A nanobody against a Microviridae nonstructural protein

An arginine stands on a helix of this target, a nonstructural protein from an unclassified member of the Microviridae, with a leucine right beside it. That pairing of positive charge and hydrophobic surface, together with neighboring strands, forms the site for a 114-residue nanobody. All structures here are computed, and every change in binding is a model's judgment of the predicted interface, not a measurement.

The target sequence, possibly one domain of the protein: MQTKAVSVFDKKTGLYSDPFFVRHLGDALRQWDIVRKNPDTKYGKNPEDFDLFTVGVFDDESGELIKEKPQHIASGV

The starting nanobody: QVQLVETGGGLVQPGGSLRLSCTASGFTVSDSDMTWYRQAPGKQRELVAVILSDGNTTNYTDSVRGRFTISRDNTKNMVYLQMNSLKPEDTAVYYCNVEELNSWGQGTQVTVSS

Backbone model:
Amino acid sequence: MQTKAVSVFDKKTGLYSDPFFVRHLGDALRQWDIVRKNPDTKYGKNPEDFDLFTVGVFDDESGELIKEKPQHIASGV
Amino acid sequence: QVQLVETGGGLVQPGGSLRLSCTASGFTVSDSDMTWYRQAPGKQRELVAVILSDGNTTNYTDSVRGRFTISRDNTKNMVYLQMNSLKPEDTAVYYCNVEELNSWGQGTQVTVSS
Repeated sequence: MQTKAVSVFDKKTGLYSDPFFVRHLGDALRQWDIVRKNPDTKYGKNPEDFDLFTVGVFDDESGELIKEKPQHIASGV
Repeated sequence: QVQLVETGGGLVQPGGSLRLSCTASGFTVSDSDMTWYRQAPGKQRELVAVILSDGNTTNYTDSVRGRFTISRDNTKNMVYLQMNSLKPEDTAVYYCNVEELNSWGQGTQVTVSS
């Protein structure tokens, strides 16, 4: 089975977060919607500073972490 | 048997519009997250648009935001991609996908050329 590696890009620092892994794109988008709207998180305090990207794939049969060109999938705003 | 069939592709001039359709069978589209992807020759498949199962949450990759609209018709079990202001870089095979079921259609070719 393959999972998607998803990372938050911080436009102010120019850095990607450590990735988290989701089975389906919709799972990442649902979680992102929660945190970007939560003012108690750094993402919710300044959501305009953050974008969400896929950055790769993990294959649980081979143990391979397969890099991919970062692809934008959501904005903070 | 889950099946997805994409239609509506074709040749169009820059600035033109197309509406892609995805006919689903073997599952109910309103129960699933539905996604459009595209793939140009020699490039990796990329996200275009997603509509979540709630029917209210949509997302778009930056390159199409404001030009493309994903929607669905639950009574017809169909998903659509309205593509406006088309550019040559939108040329690709477009695929409808339901990731929960790991199911893809055969794709429909969109070519934007003067």

Numbering runs sequentially along each chain, without an antibody scheme. At the start, the binder's D33 in CDR1 forms a salt bridge with target R30, and S53 in CDR2 hydrogen-bonds to the same arginine. Binder V50, L52 and N59 gather around target L29, while E99 in CDR3 pairs with target K4. Every substitution is in the binder, and each variant is compared with the reference, the best design so far.

D33L, in CDR1, is expected to hurt. Leucine is close to aspartate in size but has no charge to offer target R30, and the model no longer places the nanobody with confidence.

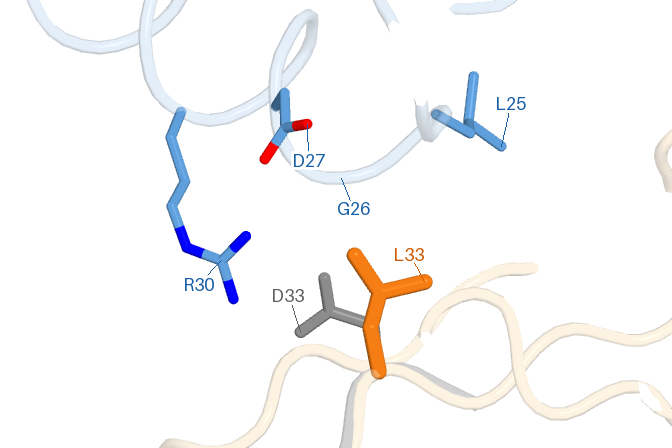
D33L laid onto the reference pose near target G26 and R30, with the old side chain gray, the new one orange and target residues blue. Only one of the repeated predictions is pictured each time, with dashes for its possible hydrogen bonds; the text follows the consensus of the predictions, so the two can differ.

With D33Y, predicted binding is reduced. Tyrosine can hydrogen-bond, but its bulky neutral ring cannot reproduce the salt bridge to target R30, and no reliable pose emerges.

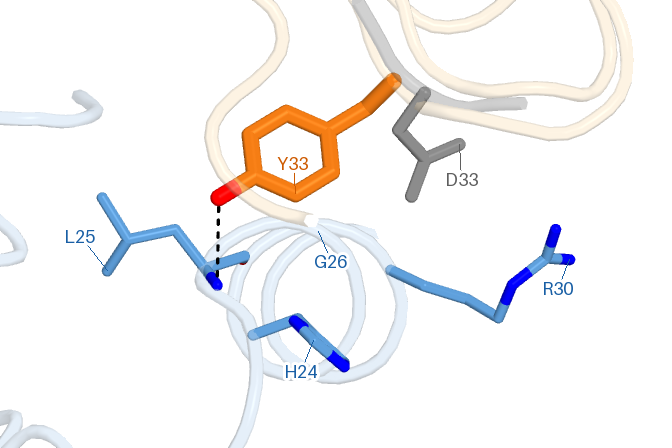
D33Y with target H24, L25, G26 and R30.

The CDR1 pair D33Q and T35A is computed to be unfavorable. The docking becomes uncertain. Binder T35 has no steady target contact to lose, so suspicion falls on the neutral glutamine facing target R30, though the effects cannot be separated.

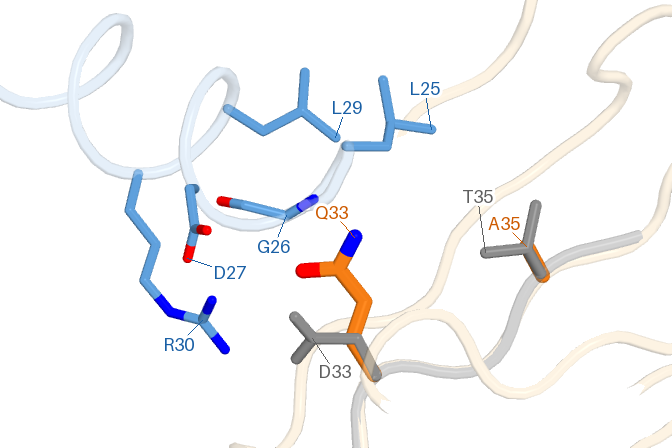
D33Q and T35A laid onto the reference pose near target G26, L29 and R30.

In CDR3, E99A with E100R is predicted to be damaging. In the reference, E99 makes a salt bridge with target K4 and a hydrogen bond to the backbone of target L25, while E100 rests against target H24. Alanine can make neither bond, arginine reverses the neighboring charge, and the model finds no dependable pose.

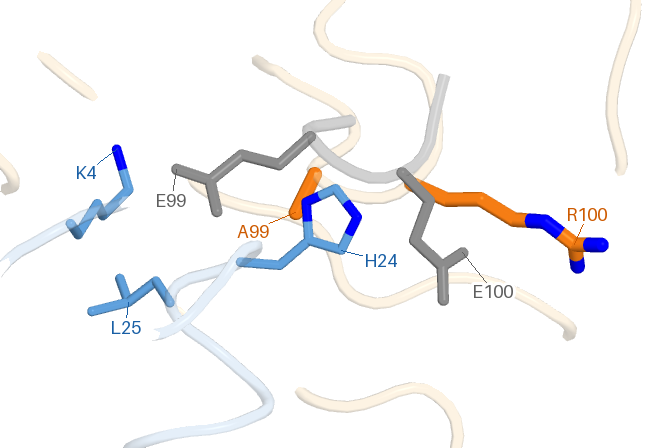
E99A and E100R laid onto the reference pose beside target K4, H24 and L25.

A variant combining S53T in CDR2 with E99D in CDR3 is less likely to bind, by the model. Both substitutions are conservative, yet the pose is unresolved. The shorter aspartate may not reach both target K4 and the L25 backbone, or threonine's methyl group may disturb the hydrogen bond to target R30.

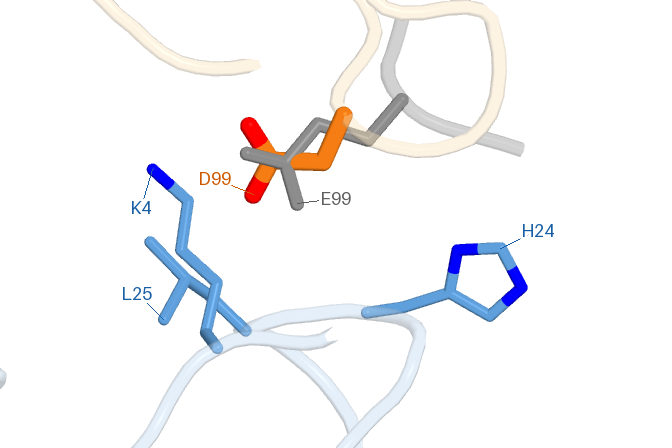
E99D with target K4, H24 and L25.

N59H, in CDR2, improves predicted binding greatly. Histidine keeps the asparagine's contacts with target L29 and A74 and adds a hydrogen bond to the target's own D33. The ring seems well suited to a spot with hydrophobic surface beside an acid. In the framework, binder R65 gains contacts with target S75 and the V77 backbone, while binder L47 loses a backbone hydrogen bond to target Q71. This variant becomes the reference.

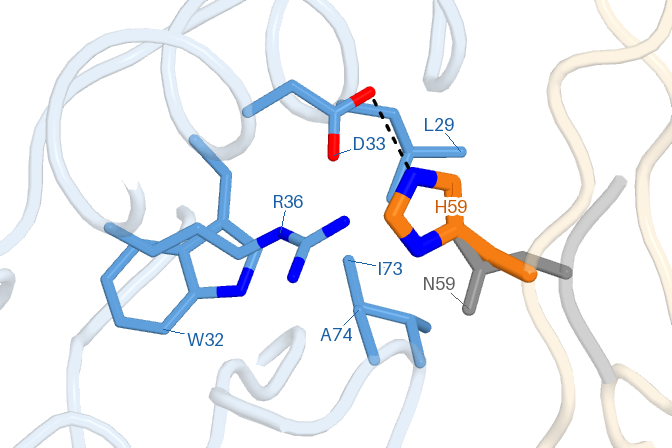
N59H among target L29, W32, D33 and A74.

L52F in CDR2 together with E99R in CDR3 is expected to hurt badly. A larger ring replaces the leucine lying on target L29, and a positive charge replaces the acid paired with target K4. Crowding or repulsion could explain why the model cannot settle on a pose.

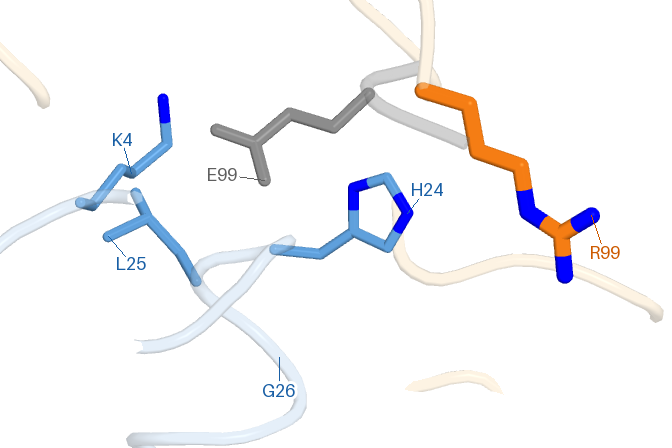
E99R laid onto the reference pose near target K4, H24 and L25.

E99N alone is computed to be strongly unfavorable. Asparagine is polar, but shorter than glutamate and uncharged, and no trustworthy pose remains. This isolates position 99 and suggests that bridging target K4 and the L25 backbone takes charge, reach or both.

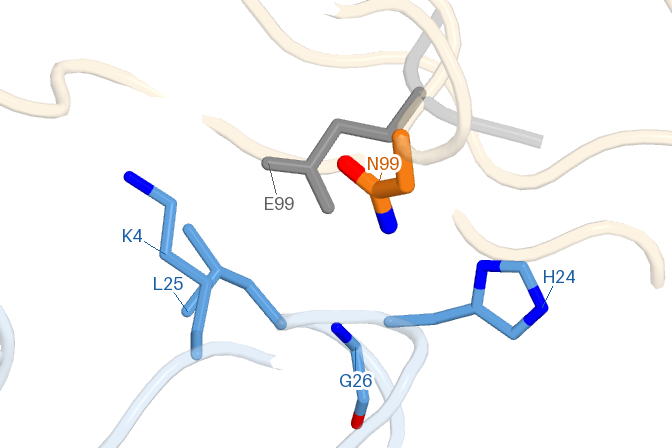
E99N with target K4, H24, L25 and G26.

S32K in CDR1 plus E100Q in CDR3 is predicted to be advantageous. Neither serine nor lysine at 32 touches the target steadily, glutamine lies against target H24 as glutamate did, and binder R65 loses its contact with target S75. The contacts do not explain the gain. Both substitutions carry forward into the new reference.

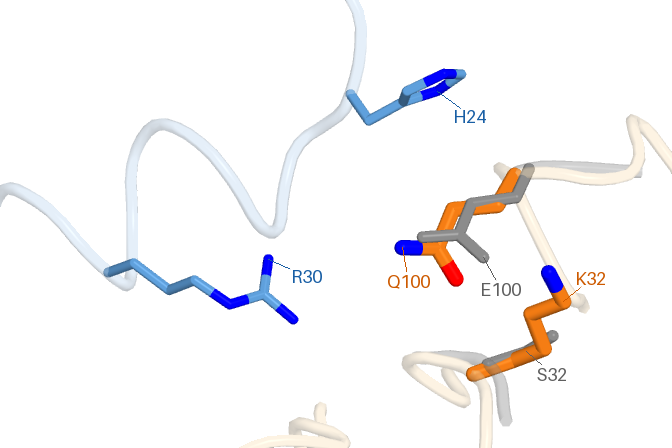
E100Q and S32K with target H24 and R30.

Two CDR2 substitutions, S53D and T57S, are expected to help. The serine's hydrogen bond to target R30 becomes a salt bridge, so two binder aspartates now share that arginine. Binder L52 also comes against R30, and binder R65 returns to target S75. Position 57 only grazes target D33 before and after, making the new charge pair the likelier cause, though it is not isolated. The reference takes on both.

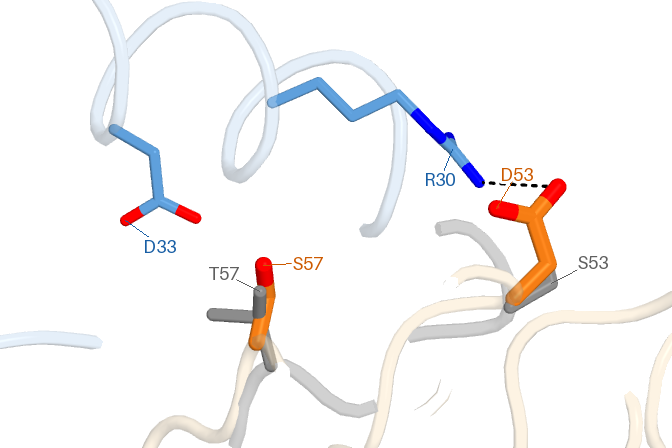
S53D and T57S with target R30 and D33.

Predicted binding is reduced by L52I in CDR2. Isoleucine touches target L29 and R30 just as leucine does, and the only contact lost is between binder R65 and target S75. Branching closer to the backbone may fit less well, but the contacts offer no clear explanation.

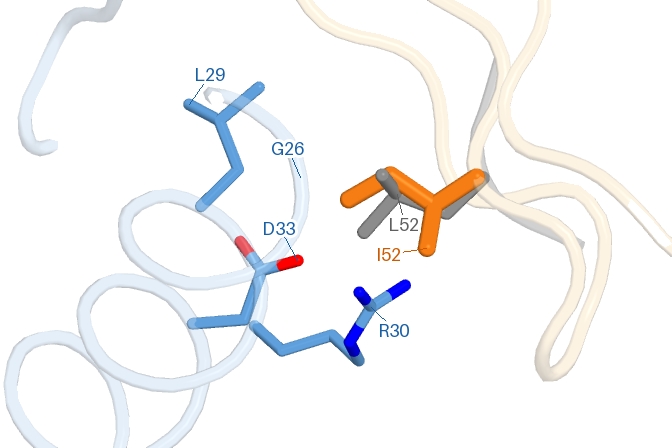
L52I with target G26, L29, R30 and D33.

D33S in CDR1 is predicted to be very damaging. The small serine gives up the salt bridge to target R30 and merely brushes target G26. Binder L47, L52 and R65 also lose contacts with target L25, R30 and S75, respectively. The aspartate at 53 apparently cannot stand in for the one at 33.

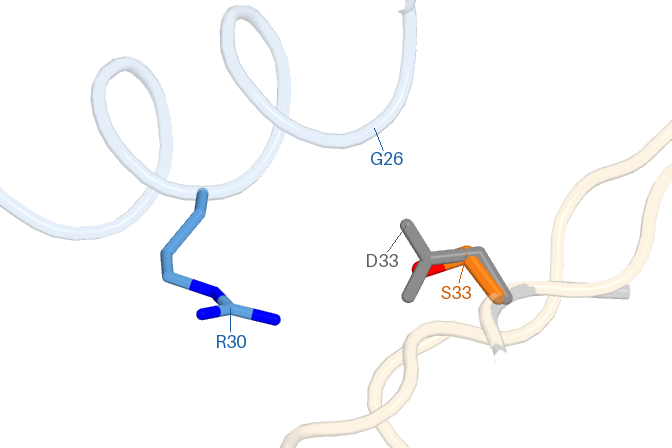
D33S with target G26 and R30.

With D53L in CDR2 and E99R in CDR3, the nanobody is much less likely to bind, by the model. One salt bridge to target R30 goes, along with the one to target K4, which would now meet a like charge. The model has no firm placement for this variant.

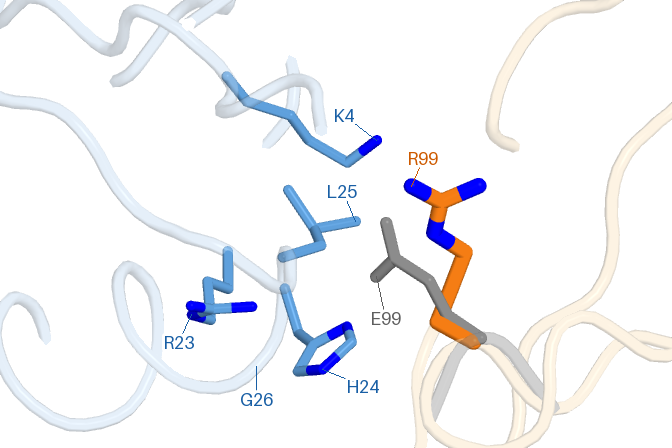
E99R laid onto the reference pose near target K4, R23, H24 and L25.

L52F on its own is computed to be highly unfavorable. Phenylalanine keeps the contacts with target L29 and R30 and also reaches G26, but its neighbors suffer. Binder V50 leaves target L29, and binder T61 loses its hydrogen bond to the target H72 backbone. Binder H59 trades its bond to target D33 for one to the backbone of target I73. The ring probably takes up too much room.

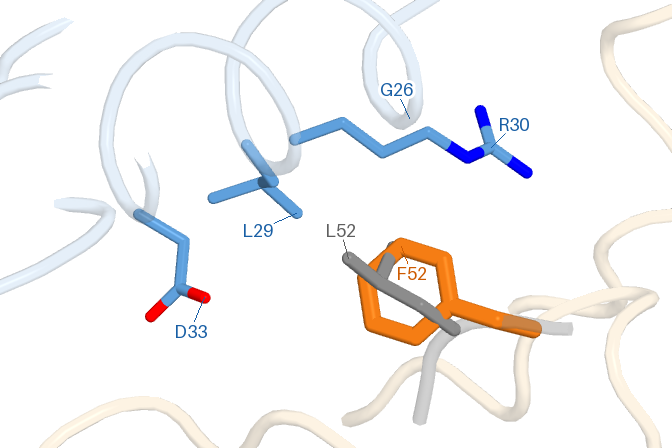
L52F with target G26, L29, R30 and D33.

Predicted binding falls sharply with D33N in CDR1 and H59N in CDR2. The first keeps the shape of aspartate but removes the charge facing target R30. The second undoes the histidine that bonds to target D33. The pose becomes unreliable, and both losses may contribute.

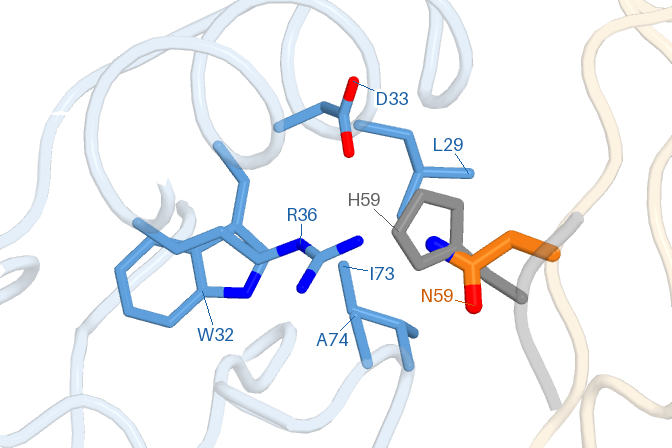
H59N among target L29, W32, D33 and A74.

D33W is expected to hurt severely. A large neutral indole replaces the small CDR1 acid paired with target R30, and the model cannot dock the nanobody convincingly. Since small, large, polar and hydrophobic replacements all fare poorly, the missing charge is the simplest shared explanation.

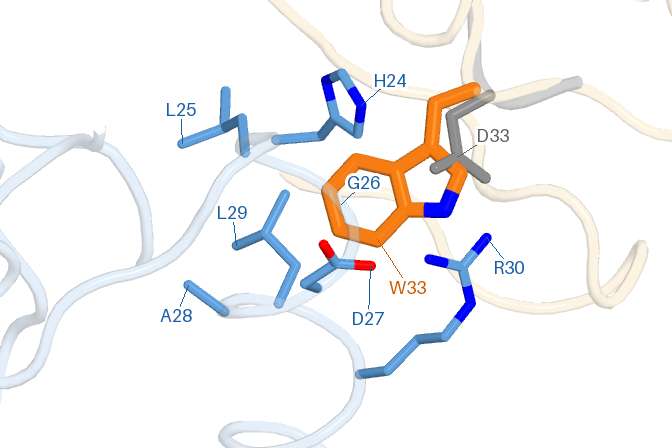
D33W laid onto the reference pose near target L25, G26, L29 and R30.

The CDR2 pair L52Y and D53Y is predicted to be very damaging. The nanobody shifts, with the tyrosines at 52 and 53 moving to target G26 and H24, respectively. Both salt bridges to target R30 disappear, as do the contact of binder V50 with target L29 and the bond from binder H59 to target D33. Binder D33 now hydrogen-bonds to target H24, and binder Q44 and R45 find target F53 and H72, but these new contacts apparently do not compensate.

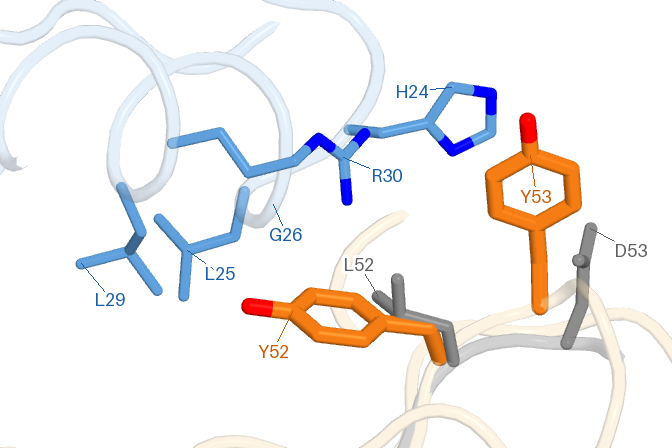
L52Y and D53Y near target H24, G26, L29 and R30, with the old binder laid onto the new pose.

The best design overall carries S32K, S53D, T57S, N59H and E100Q. Its predicted binding is far better than that of the starting nanobody, and the model is moderately confident in the interface.

Its sequence: QVQLVETGGGLVQPGGSLRLSCTASGFTVSDKDMTWYRQAPGKQRELVAVILDDGNSTHYTDSVRGRFTISRDNTKNMVYLQMNSLKPEDTAVYYCNVEQLNSWGQGTQVTVSS

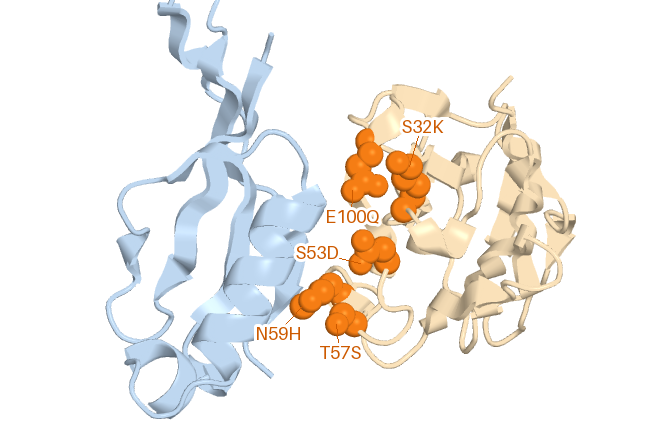
The whole final complex, with the target pale blue, the binder pale orange and the side chains that differ from the start as orange spheres.

The predictions favor a binder that meets this target's positive charges with acids. Target R30 calls for aspartate at binder position 33, probably helped by another at 53, and target K4 calls for glutamate at 99, which also reaches the L25 backbone. Around target L29, the model prefers leucine at binder position 52 and histidine at 59, where the ring both covers hydrophobic surface and bonds to target D33. Binder L47, V50, T61, D62 and R65 complete the computed interface, although none of them is varied here.

Binder positions 32, 57 and 100 accept changes, with lysine, serine and glutamine each arriving as part of a favorable pair. What the predictions advise against is neutralizing the acid at 33, replacing the glutamate at 99, and putting an aromatic ring or even isoleucine at 52.